Biochemist: The target is an archaeal Lrp/AsnC family transcriptional regulator.

Target sequence: MAMAYVLINSEVGKETEVIKQLKEMEEVKEVHFVYGVYDVIAKVETKDVKELKEVVIAKIRKLEYVKSTLTMIVMES

Starting minibinder: GIKPEITEAFFKEGNYYLLVRFRAKNGELVVLAVVYDPKKDSPEIASAFDVEDPEVIEEAIEAGRKALRMFLEALKKLQ

The predicted pose of the binder on its target:
């Protein structure tokens, strides 16, 4: 299993629509509004890192109203 | 030792989220997310997917854990 936290900036006033789109994805396990430099944080879980990168690049970054993302892959301790 | 800097912190639905950066021994500037559930006492430490050097990964885990300790100590002072 592979996990990441994806930090997302959305178009102004479109954060709810971005959250709705994210919640429709099976790979997205948690979605939250946040304060600060980013608007939304999503927890993404896939079978492996290859699928994780593909979900981020091919799906999340291409969602309507997503301006930018920062992907942080969870490491083993 | 490793001197992590907490650049952003927030609490949401039971979890602390820290954005952390540190400079690895190889000179690389590494950015981390630390996600901590105080009920489980089980931090998750995450970095960019291009951080693959095992030595940098070990340093990043240490940096993330140290940042969490610093953060929790600061919270105790605020009461």

Structural biologist: All structures and binding effects here are computed, and would need confirming by experiment.

Biochemist: What does I45S do to the binder?

Structural biologist: It is predicted to weaken binding, so the start remains our reference. Ile45, on binder strand 4, pairs backbones with target Met75 and packs against it. The serine variant has no reliable pose, perhaps because serine offers less hydrophobic surface and favors strands less.

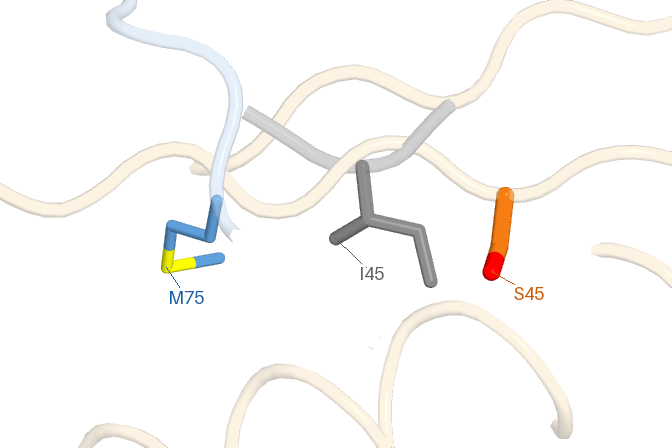
I45S overlaid on the earlier pose beside target Met75, with the old side chain gray, the new orange and target residues blue. These views use one predicted model apiece and draw its polar contacts as dashes; the text follows the consensus of the predictions, so the two can differ.

Biochemist: And A46I, next door?

Structural biologist: That is inferior by the score. Binder Ala46 nestles against target Met72, Ile73 and Val74. With isoleucine the placement becomes uncertain, suggesting too little room for a branched side chain.

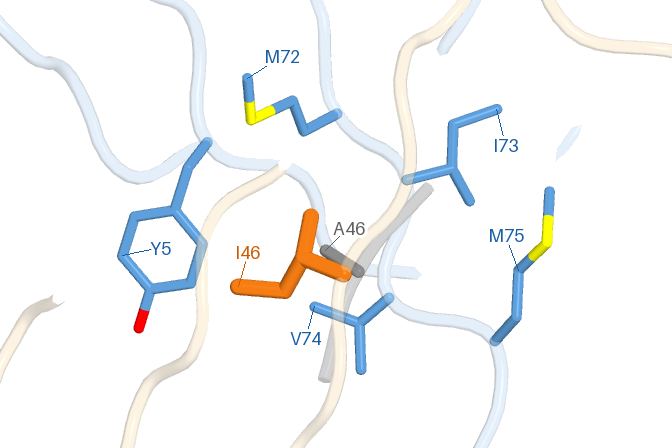
A46I near target Met72, Ile73 and Val74.

Biochemist: How about E44Y/R65K?

Structural biologist: Predicted binding is about unchanged, and the reference stays. On binder strand 4, Tyr44 keeps glutamate's packing against target Met3 and Val74 but loses its hydrogen bond to Tyr5. On helix 1, Lys65 gives up arginine's hydrogen bond to target Ser77. Binder Phe49 gains contact with target Val56, so gains and losses may cancel.

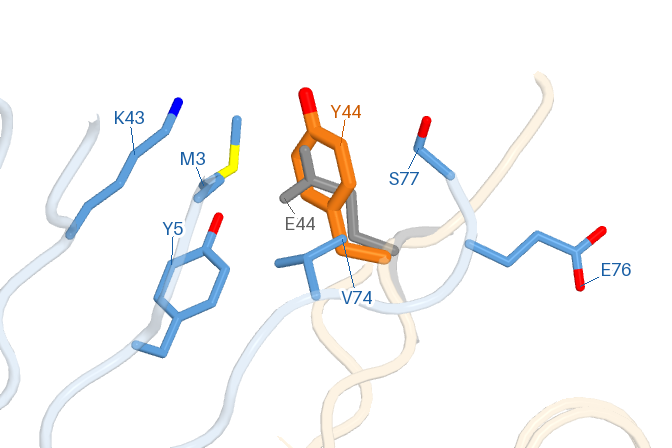
E44Y near target Met3, Tyr5 and Val74.

Biochemist: What happens with F49D?

Structural biologist: It is predicted to strengthen binding and becomes the reference. The binder's loop residue Phe49 rests against target Lys53, Thr71 and Ile73, whereas aspartate only grazes Thr71. Meanwhile, binder Glu44 gains packing with target Tyr5 and a salt bridge to Lys43, and binder Ile61 reaches target Glu76. Removing the ring may let the binder settle differently.

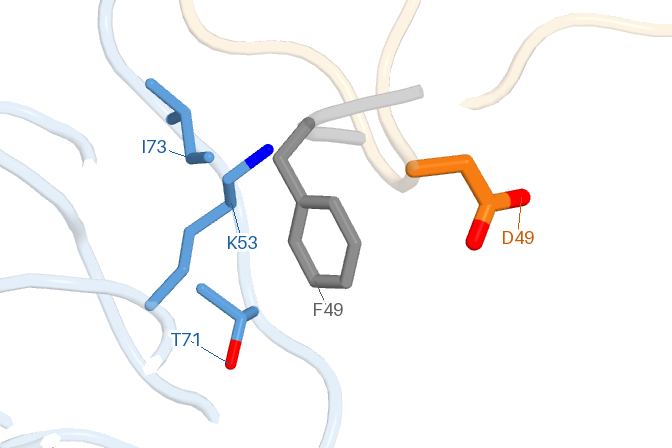
F49D beside target Lys53, Thr71 and Ile73.

Biochemist: From there, what does E44L do?

Structural biologist: It is predicted to diminish binding. Leucine contacts target Tyr5 and Val74, but cannot form glutamate's hydrogen bond to Tyr5 or salt bridge to Lys43. Its packing apparently fails to repay that loss.

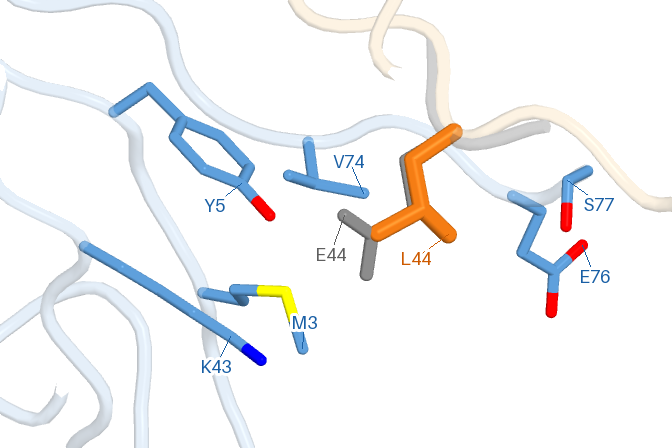
E44L among target Tyr5, Lys43 and Val74.

Biochemist: And V35Y/A60V?

Structural biologist: By the score, this step is far inferior. Binder Val35, on strand 3, touches target Tyr5, and binder Ala60, on helix 1, touches target Met75. Enlarging both leaves no dependable pose; either could cause crowding.

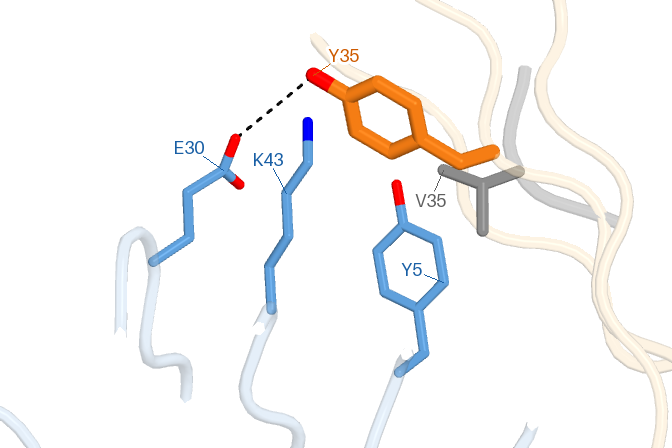
V35Y near target Tyr5, Glu30 and Lys43.

Biochemist: What about K12Q/A48Y?

Structural biologist: The pair is predicted to weaken binding greatly. Lys12, on binder strand 1, lies against target His32 and hydrogen-bonds to the Phe33 backbone. Binder Ala48, on strand 4, skims target Leu70, Thr71 and Met72. The variant cannot be placed confidently, and neither the lost lysine nor the added bulk can be singled out.

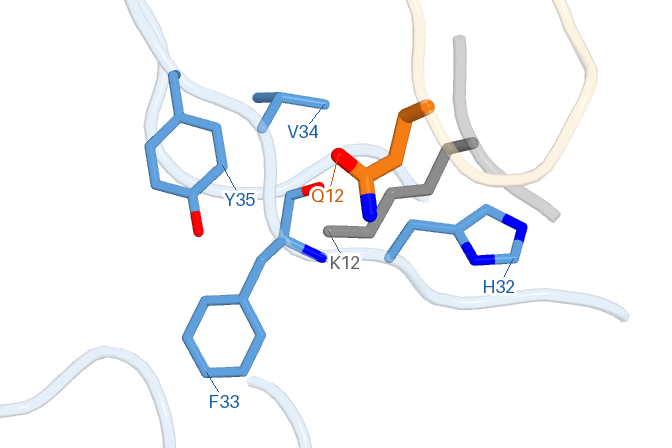
K12Q beside target His32 and Phe33.

Biochemist: How does F10Y/I45V/A46G fare?

Structural biologist: It is far inferior by the score, with no trustworthy pose. Binder Phe10, on strand 1, contacts target Val34, while binder Ile45 and Ala46 lie along target residues Met72 to Glu76. Glycine may loosen that strand pairing, though the other mutations could also matter.

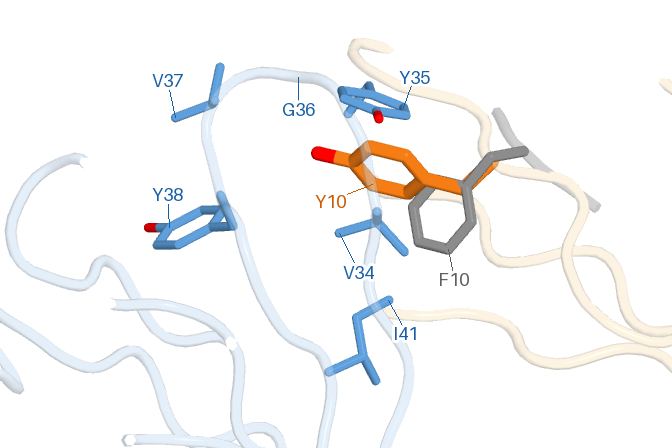
F10Y near target Val34 and Tyr35.

Biochemist: What comes of E13G/V31P?

Structural biologist: This step is predicted to boost binding greatly and becomes the reference. In a binder loop, Gly13 gives up most of glutamate's contact with target His32. On strand 3, Pro31 sits against target Met72, which valine only brushes in the previous reference. Binder Asp49 gains a backbone hydrogen bond with target Thr71, and binder Ile61 meets target Met75. Longer strand pairing may help, but neither mutation earns the credit alone.

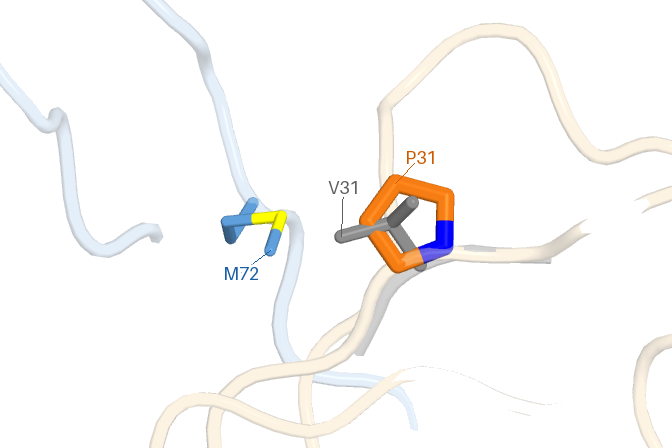
V31P beside target Met72.

Biochemist: And then K12H/G13Y?

Structural biologist: That is predicted to diminish binding sharply. Binder Tyr13 leans on target His32, but binder His12 loses lysine's packing there and its hydrogen bond to target Phe33. Lysine's reach, glycine's flexibility or both may be important.

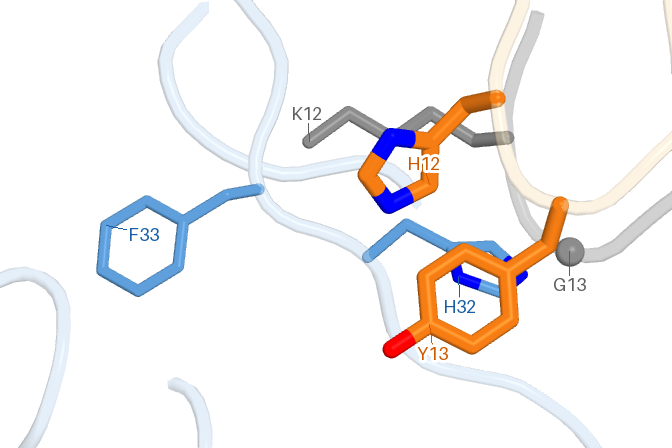
K12H/G13Y beside target His32 and Phe33.

Biochemist: What does E44N give?

Structural biologist: A design inferior by the score. Asparagine keeps the hydrogen bond to target Tyr5 and adds contact with Val74, but loses the Lys43 salt bridge. As with leucine, the missing charge seems to go uncompensated.

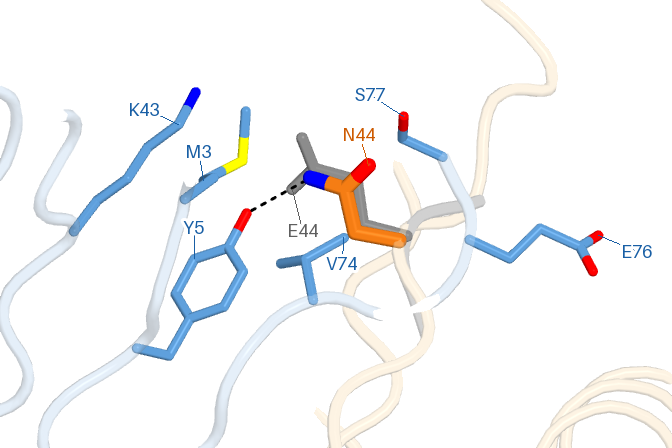
E44N among target Tyr5, Lys43 and Val74.

Biochemist: How about D49I?

Structural biologist: It is predicted to weaken binding substantially. Isoleucine keeps the contacts with target Lys53, Thr71 and Ile73, including the backbone hydrogen bond, so contacts do not explain it. Since aspartate also outranks phenylalanine, negative charge near Lys53 may be useful.

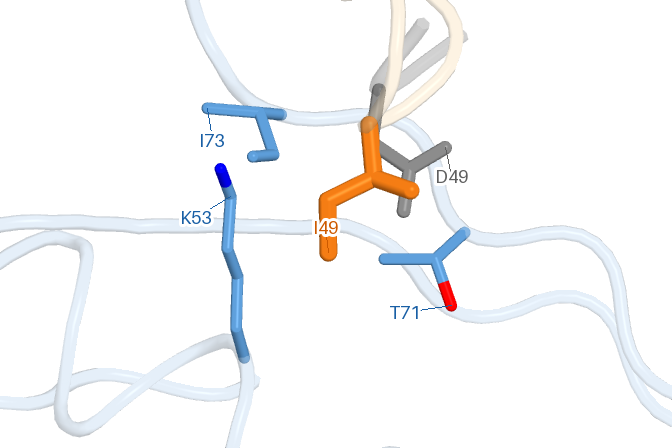
D49I beside target Lys53, Thr71 and Ile73.

Biochemist: And E44F/A60R?

Structural biologist: It is superior by the score, making it the reference. Binder Phe44 trades glutamate's polar bonds for packing across target Met3, Tyr5 and Val74, while binder Arg60 touches target Met75 as alanine does. Binder Ala48 gains packing with target Met72, although backbone hydrogen bonds to target Thr71 and Glu76 disappear. A broad ring may repay the lost salt bridge where leucine cannot, but arginine's share is unknown.

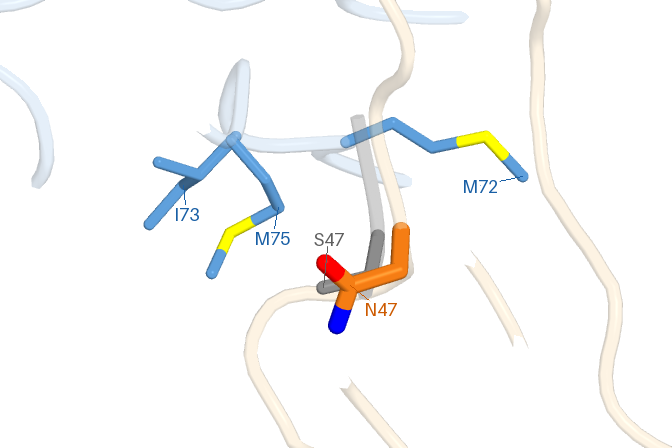
S47N near target Met72, Ile73 and Met75.

Biochemist: Before that change, with Glu44 and Ala60 still in the binder, how does F10S/S42N/S47N compare?

Structural biologist: It is far inferior by the score and is not carried forward. Binder Phe10 covers target Val34; on strand 4, binder Ser42 grazes target Ser77, and binder Ser47 pairs backbones with target Ile73. The variant's pose is uncertain, possibly from losing the ring or from asparagine's poor fit to strands. The reference going forward is the E44F/A60R design.

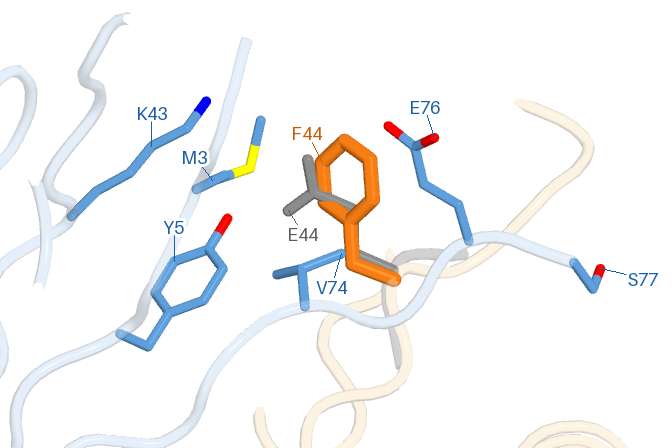
E44F among target Met3, Tyr5 and Val74.

Biochemist: On that reference, what does F10W/S47V/R60A do?

Structural biologist: It is predicted to strengthen binding, and all three mutations are kept. Binder Trp10 extends beyond target Val34 to Leu7 and Tyr35, hydrogen-bonding to the latter's backbone. Binder Val47, well suited to a strand, retains serine's contacts with target Ile73 and Met75, while binder Ala60 loses touch with Met75. Binder Tyr17 gains hydrogen bonds to target Glu30 and His32. The larger ring plausibly contributes, but its effect is not isolated.

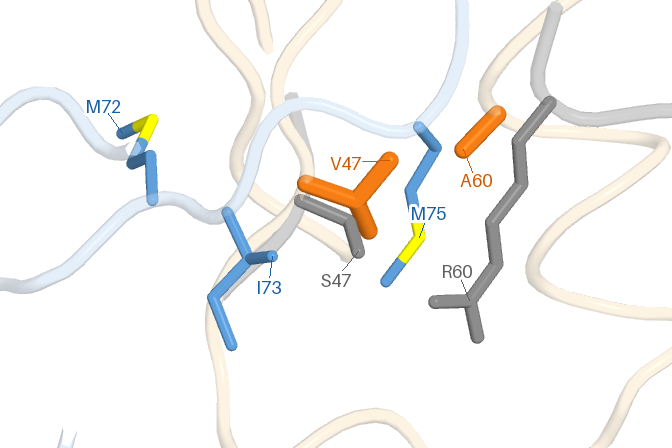
S47V/R60A with target Met72, Ile73 and Met75.

Biochemist: What about A48P?

Structural biologist: It is roughly level by the score, so the reference stands. Proline presses against target Met72, which alanine only skims; its backbone constraint may offset that gain.

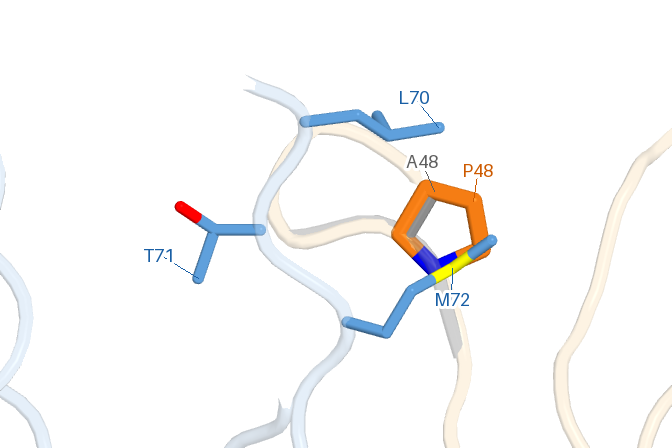
A48P beside target Leu70, Thr71 and Met72.

Biochemist: Which design is best overall?

Structural biologist: The one carrying F10W/E13G/V31P/E44F/S47V/F49D, far superior to the start by the score.

Its sequence: GIKPEITEAWFKGGNYYLLVRFRAKNGELVPLAVVYDPKKDSPFIAVADDVEDPEVIEEAIEAGRKALRMFLEALKKLQ

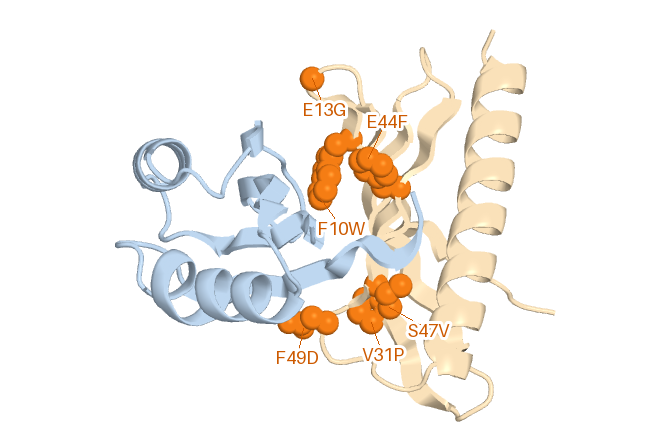
The final complex, with the target pale blue, the binder pale orange and side chains that differ from the start as orange spheres.

Biochemist: So what does this target want from a binder?

Structural biologist: The predictions favor backbone pairing along target Thr71 to Glu76, using binder Ile45, a small Ala46, Val47, and aspartate rather than a large hydrophobe at 49. Binder position 44 favors either glutamate, bridging to target Lys43, or phenylalanine, covering target Met3, Tyr5 and Val74.

Against target Glu30 to Tyr35, they favor a large aromatic at binder position 10, alongside the hydrogen bonding of Lys12 and Tyr17. Binder Gly13 and Pro31 are favored together; like Trp10, Phe44 and Val47, their support comes only from combined mutations.

They disfavor serine at binder position 45, isoleucine at 46 or 49, and leucine or asparagine at 44. More tentatively, they argue against replacing binder Lys12 or putting tyrosine at 35 or 48.